Biochemist: The target is a bacterial recombinase, possibly just one domain of it: MMPYEEFEKRSEEIRAENKVLLEGFEKWLLATGLKEKTIKKHVQNVDFYINDYLLYDDCTHAKDGVPLLNGFFNWFFPRKAMWSSKASTKETVASLKKFYKCLAEAGIVGAADYQFLLSEIKHEMPEWLENYSDECRW

The starting design is a 70-residue minibinder: SLEDLIYLIKRAAIHLDEEERRELKPFLEEVEENFSGDDDIVEVLKQLKERFPGFYIRLIEAIKREAKSR

A model of the two together, with the target as the first chain:
Amino acid sequence: MMPYEEFEKRSEEIRAENKVLLEGFEKWLLATGLKEKTIKKHVQNVDFYINDYLLYDDCTHAKDGVPLLNGFFNWFFPRKAMWSSKASTKETVASLKKFYKCLAEAGIVGAADYQFLLSEIKHEMPEWLENYSDECRW
Amino acid sequence: SLEDLIYLIKRAAIHLDEEERRELKPFLEEVEENFSGDDDIVEVLKQLKERFPGFYIRLIEAIKREAKSR
């Protein structure tokens, strides 16, 4: 069990690492020709995933976040994010695909991890979107 | 910007329980409907402090922490 002070220290270290990754991601998006408003949206979506979700209860590095999408989209996002919806889920999935592609091109994650991410999205996305069916109105 | 402030409020709200988030939601809807410019940021923070003082304190600490880690 990690003491709270140690958790905070490790989280701050990972937040600093994540800042560098997000800056690199922003530059990567610029090179693809996307407009500034679209880039800001993608960066915000990834920022929320790697900083708010991956560091919620654990000290998880961004590169280790590939297998954790199901917990995010089935539990964390619908319960904790006040803006969660079918639309914002689709937008966030698109942002995470771009982010982990960026990390794979930089060699930070392996090609197999990126392919696993794509498979995870393909197979689980219908279930993730069902969290916002008519019976889940709010 | 005001839009950025609203987003930061929503991010800080993940640590509230569901009842507190439910109480905060109509406040944010009022802000989004009634305020539109960066000139309104001070008023939004003032109203947040008045209506949700405990959350306001946590929001300010989170903002300071994020600014420090830049």

How does it sit?

Structural biologist: Every structure here is generated by a model, and every effect on binding is predicted from those structures rather than measured. On the binder's first helix, D4 pairs with target K40, Y7 lies against Q44 and W83, and R11 bridges D47 and D52. Binder I14 nestles among target F48, D52, Y56 and K80, with H15 also on Y56. On the second helix, R21 hydrogen-bonds to the backbone of target R79 and joins L24, K25 and L28 around the target's loop residue M82.

Biochemist: The first round is Y7->M + R11->K + E18->D. Y7 also hydrogen-bonds to the backbone of target Q44, R11 leans on F48 besides its salt bridges, and E18 has no steady partner. Does the set improve binding?

Structural biologist: Yes, by prediction, and it becomes the running best. M7 only grazes target Q44, K11 keeps both salt bridges, D18 gains one with R79, and binder A13 meets M82. The new charge pair may help, but the replacements share the credit.

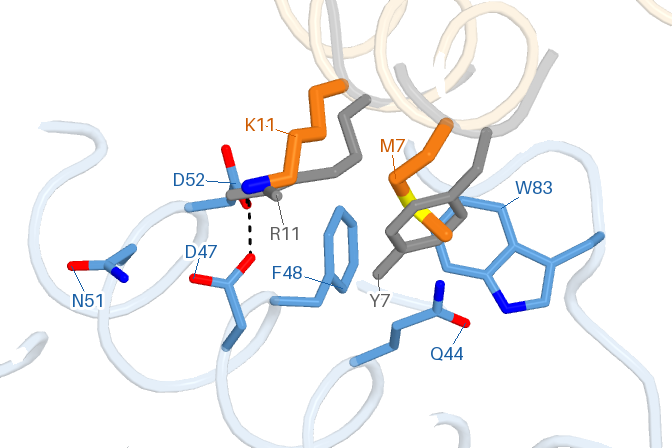
R11->K and Y7->M near target Q44, D47, D52 and W83, with old side chains gray, new ones orange and target residues blue. Each close-up shows one of several predicted models, with close polar atoms joined by dashes; the discussion ignores those that don't recur across predictions.

Biochemist: Binder H15 rests on target Y56. Does H15->Y help or hurt?

Structural biologist: It helps in the model, and is carried forward. Y15 has the same partner, so its broader ring probably covers Y56 better.

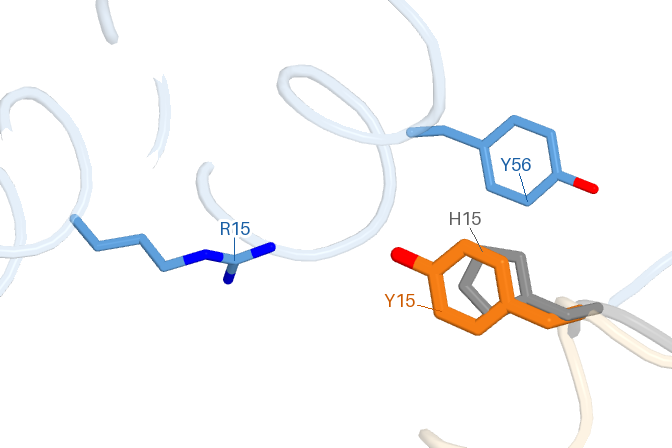
H15->Y beside target R15 and Y56.

Biochemist: Y15->V + R21->W changes that ring and the arginine that holds target R79's backbone and lies on K80 and M82. If built, would it beat the running best?

Structural biologist: Probably not; it's predicted to fall far short, with no reliable bound arrangement. Valine has no ring to offer Y56, and tryptophan lacks arginine's flexible reach, so either could be responsible.

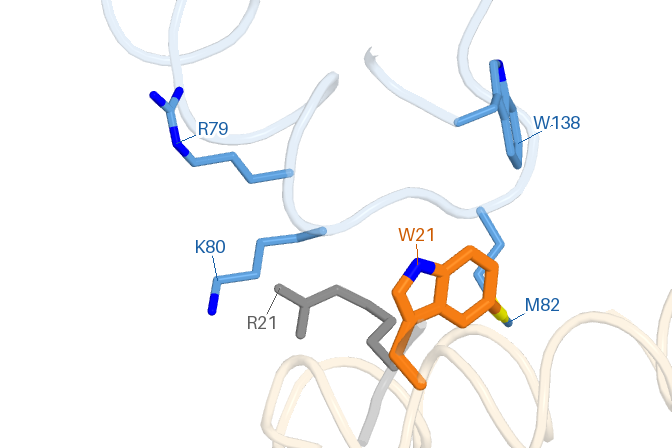
R21->W near target R79, K80, M82 and W138.

Biochemist: In D4->E + I14->Q + R21->E, D4 pairs with target K40, R21 holds R79's backbone, and I14 sits among F48, D52, Y56, F76 and K80. Does this make a weaker binder?

Structural biologist: Yes, much weaker by prediction, and the model can't place it confidently. A polar amide in a largely aromatic pocket and the loss of R21's hydrogen bond are both plausible causes.

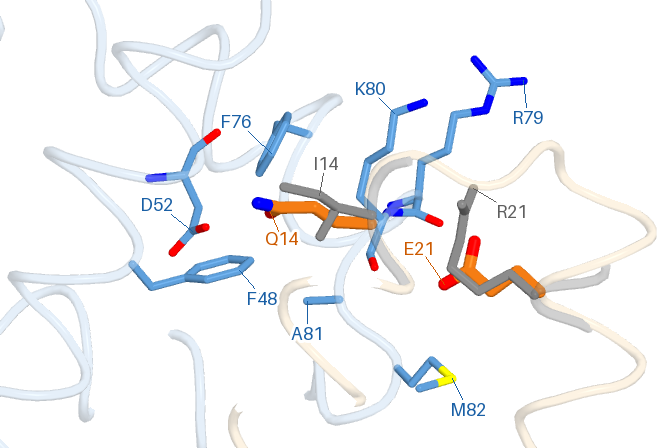
I14->Q and R21->E laid onto the earlier design's pose, near target F48, F76, R79 and K80.

Biochemist: Binder A13 touches target M82, and D18 pairs with R79. Does A13->L + D18->N leave affinity intact?

Structural biologist: No, predicted affinity drops sharply, and no convincing complex emerges. Leucine may crowd M82, while asparagine gives up the charge that attracts R79. I can't separate those effects.

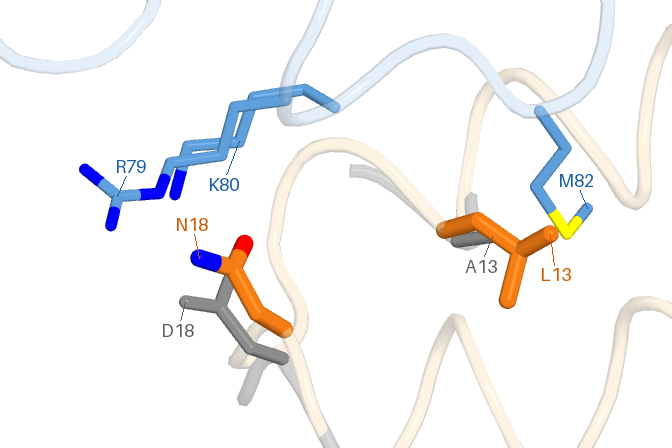
D18->N and A13->L laid onto the earlier design's pose, near target R79, K80 and M82.

Biochemist: Does Y15->L alone, at the contact with target Y56, improve binding?

Structural biologist: No, computed binding is far worse, and the placement becomes uncertain. Leucine is hydrophobic too, so this site seems to favor a flat ring, which histidine and tyrosine both supply.

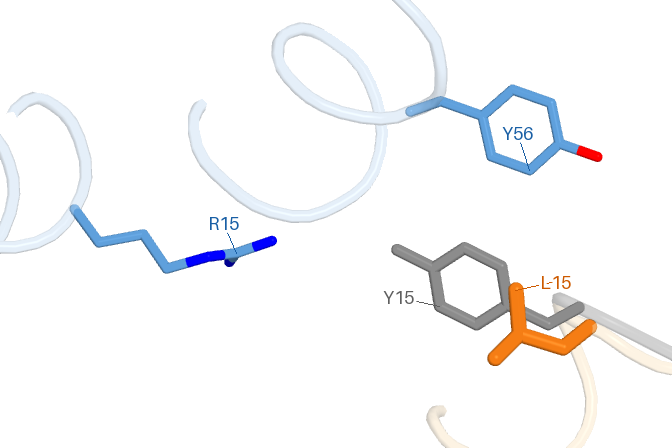
Y15->L beside target R15 and Y56.

Biochemist: Binder I14 fills the pocket lined by target F48, Y56 and F76, flanked by D52 and K80. Would you say I14->T hurts or helps?

Structural biologist: It hurts badly in the prediction. T14 reaches only F48 and F76. Binder M7 and K11 now touch target W83, and Y15 hydrogen-bonds to D52, but K11 loses its D52 bridge. Threonine is branched like isoleucine, yet presumably too small and polar to fill the pocket.

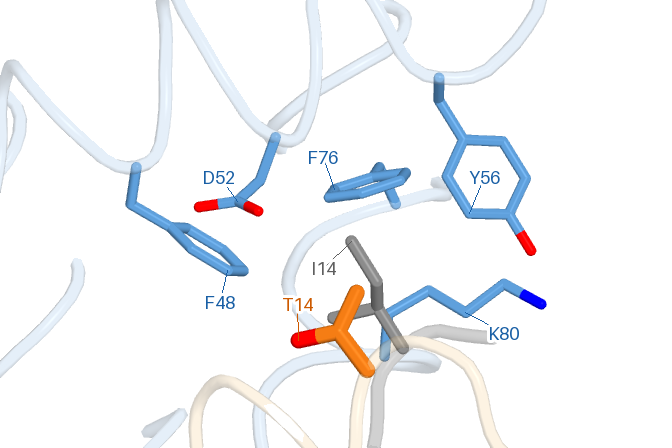
I14->T among target F48, D52, Y56, F76 and K80.

Biochemist: D4->Y + K10->Q changes the partner of target K40 and a lysine lying on W83. Would that variant outdo the running best?

Structural biologist: Most likely yes, going by the model, so both replacements stay. Y4 has no steady contact, and Q10 still lies on W83. Binder K25 and L28 settle against target M82 as R21 leaves it, and E66 sits near the like-charged D52. These shifts don't clearly explain the gain.

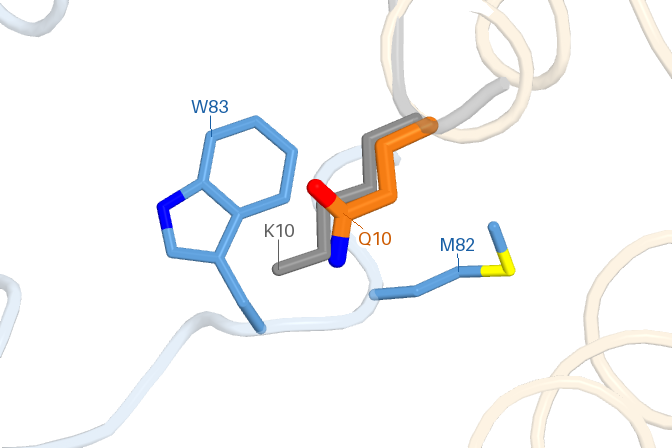
K10->Q beside target M82 and W83.

Biochemist: Next is I14->W + D18->W + R70->Y. I14 occupies the pocket, D18 pairs with target R79, and the binder's terminal R70 pairs with D47. Is binding weakened?

Structural biologist: Yes, it's predicted to be far weaker, without a dependable docking position. Tryptophan may overfill the pocket, and neither aromatic replacement at 18 or 70 can keep a salt bridge.

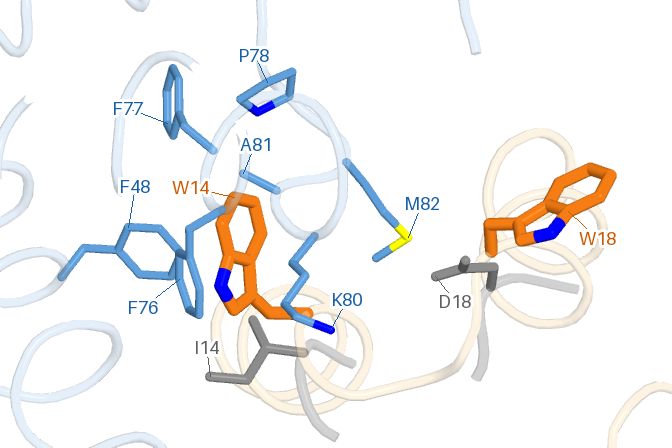
I14->W and D18->W laid onto the earlier design's pose, near target F48, F76, K80 and M82.

Biochemist: A13->E + I14->E + R21->K alters the contact with target M82, the pocket residue and the link to R79's backbone. Does affinity hold up?

Structural biologist: No, modelled affinity falls steeply, and the binder finds no clear seat. Burying a carboxylate beside target F48 and the acidic D52 is a likely cost, though the other replacements may contribute.

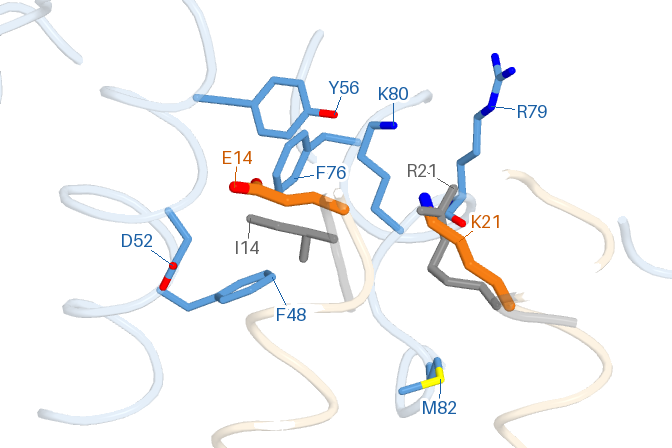
I14->E and R21->K laid onto the earlier design's pose, near target F48, D52, R79 and K80.

Biochemist: Binder K11 bridges target D47 and D52, while E66 sits close to D52's matching charge. Does K11->E + E66->M improve binding?

Structural biologist: No, predicted binding is far worse, with no trustworthy arrangement. E11 would face the aspartates with their own charge, probably outweighing any relief from removing E66.

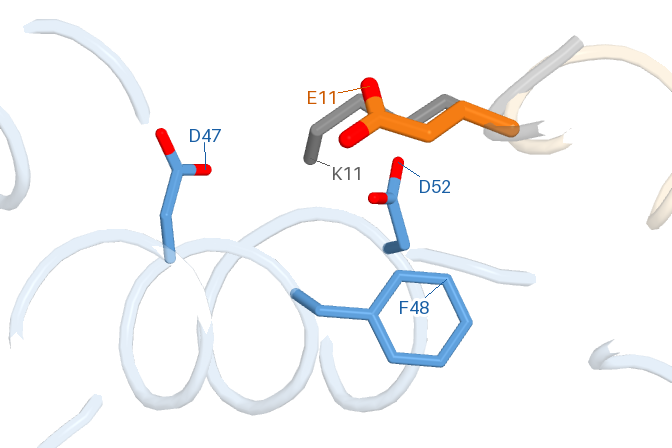
K11->E near target D47, F48 and D52.

Biochemist: Binder R70 pairs with target D47. Is R70->K a help or a hindrance?

Structural biologist: Neither; the predictions are about even, and R70 stays. K70 has no steady contact, which suggests that this salt bridge from the chain's end contributes little.

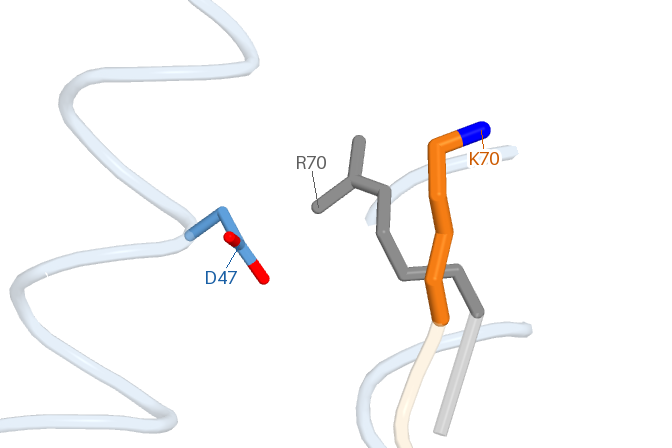
R70->K near target D47.

Biochemist: Binder R21 hydrogen-bonds to target R79's backbone and lies on K80, close to both positive charges. Would R21->E alone beat the running best?

Structural biologist: Probably not; it's expected to fall far short, and the model can't settle on a complex. Glutamate looks complementary in charge, but its side chain can't donate a hydrogen bond to a backbone carbonyl. Arginine's reach and bonding apparently matter more than the nearby repulsion.

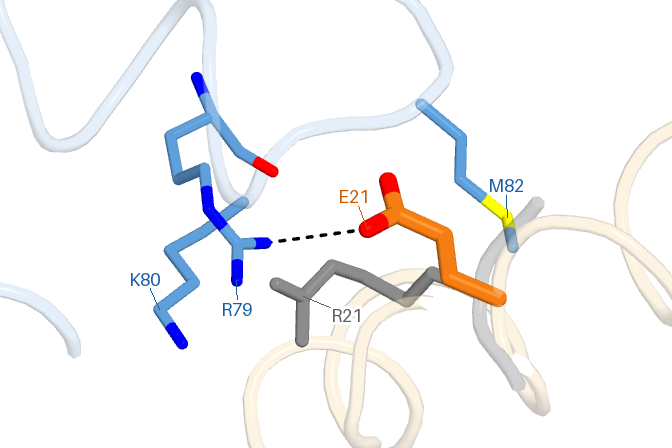
R21->E near target R79, K80 and M82.

Biochemist: K11->R restores the starting residue where lysine bridges target D47 and D52. Does that weaken the binder?

Structural biologist: Yes, it's modelled as weaker. R11 makes the same bridges, binder M7 and R21 pick up target Q44 and M82, and R70 loses D47. That doesn't readily explain the drop, though the slimmer lysine may fit better between the aspartates.

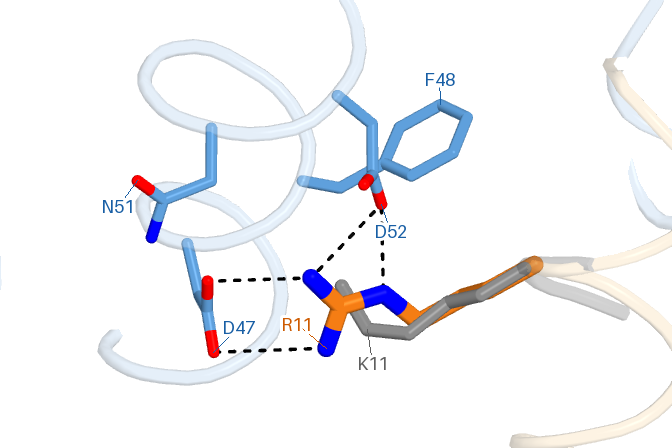
K11->R among target D47, F48, N51 and D52.

Biochemist: Binder Q10 lies on target W83. Does Q10->V preserve affinity?

Structural biologist: No, computed affinity drops. V10 still touches W83, so the contacts give no clear reason. Longer side chains such as glutamine and lysine may drape over the ring better, and valine is less comfortable in a helix.

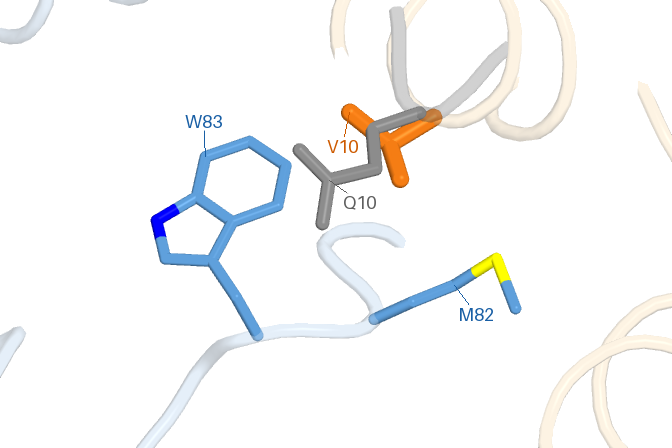
Q10->V beside target M82 and W83.

Biochemist: Binder M7 just brushes target Q44. Does M7->R improve binding?

Structural biologist: Yes, the prediction improves, making this the running best. R7 lies along Q44, hydrogen-bonds to its backbone and forms a salt bridge with D47. Binder E3 also pairs with target K40, although I14's backbone loses a hydrogen bond to Y56. Arginine probably suits the site by combining length, hydrogen bonding and positive charge beside an acid.

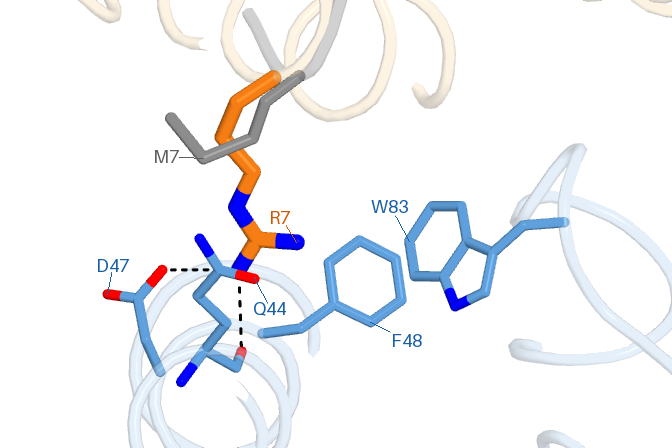
M7->R among target Q44, D47, F48 and W83.

Biochemist: A13->P + D18->E + R70->Q changes the residues meeting target M82, R79 and D47, respectively. Does it hurt or help?

Structural biologist: It hurts greatly in the model, leaving no credible placement. Proline may disrupt the first helix right beside I14, and the longer acid may miss R79, but neither is isolated here.

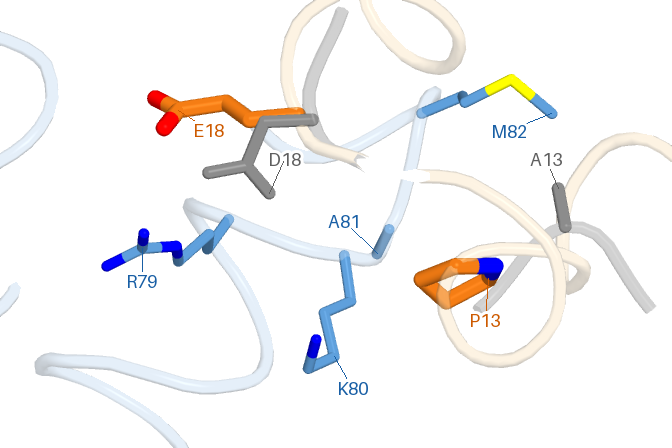
A13->P and D18->E laid onto the earlier design's pose, near target R79, K80 and M82.

Biochemist: Binder Y4 has no steady partner. If Y4->D were built, would it overtake the running best?

Structural biologist: Probably not; its predicted binding falls short. D4 doesn't recover its original bridge to target K40, although I14's backbone regains the hydrogen bond to Y56. Neither residue at position 4 holds the target steadily, so the preference for tyrosine is unexplained.

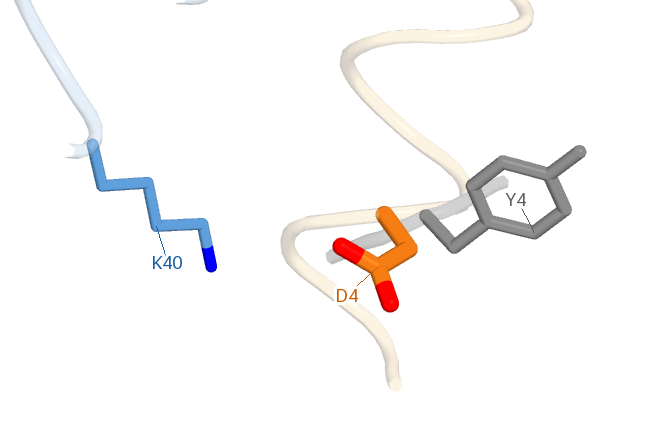
Y4->D near target K40.

Biochemist: Which design comes out best overall?

Structural biologist: The one from the M7->R round, with a confidently modelled interface and far better predicted binding than the start. Relative to the start, it carries D4->Y + Y7->R + K10->Q + R11->K + H15->Y + E18->D.

Its sequence is: SLEYLIRLIQKAAIYLDDEERRELKPFLEEVEENFSGDDDIVEVLKQLKERFPGFYIRLIEAIKREAKSR

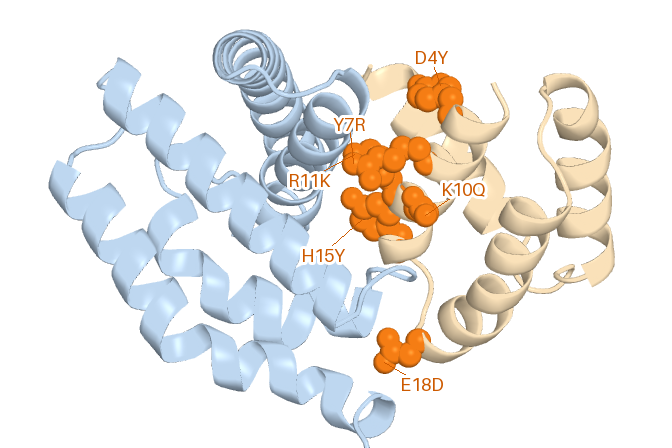
The final complex, with the target pale blue, the binder pale orange and side chains that differ from the start as orange spheres.

Biochemist: So what does this target want from a binder?

Structural biologist: The predictions favor a hydrophobic center with well-placed charges around it. At the center, binder I14 fills the pocket formed by target F48, Y56 and F76, and an aromatic ring at 15, tyrosine over histidine, covers Y56. On one side, positive residues face the target's acids: arginine at 7 for Q44 and D47, and lysine at 11 for D47 and D52. On the other, R21 holds the backbone of target R79, with D18 pairing with its side chain. Binder Q10 lies on target W83, while A13, L24, K25 and L28 surround M82. Tyrosine is preferred to aspartate at 4, and R70's salt bridge appears dispensable.

The predictions argue most directly against a small polar residue at 14, leucine in place of the ring at 15, an acid at 21 and valine at 10. An acid at 11, bulk or charge at 14, larger residues or proline at 13, and replacing D18 also look risky, though those appear only in combinations.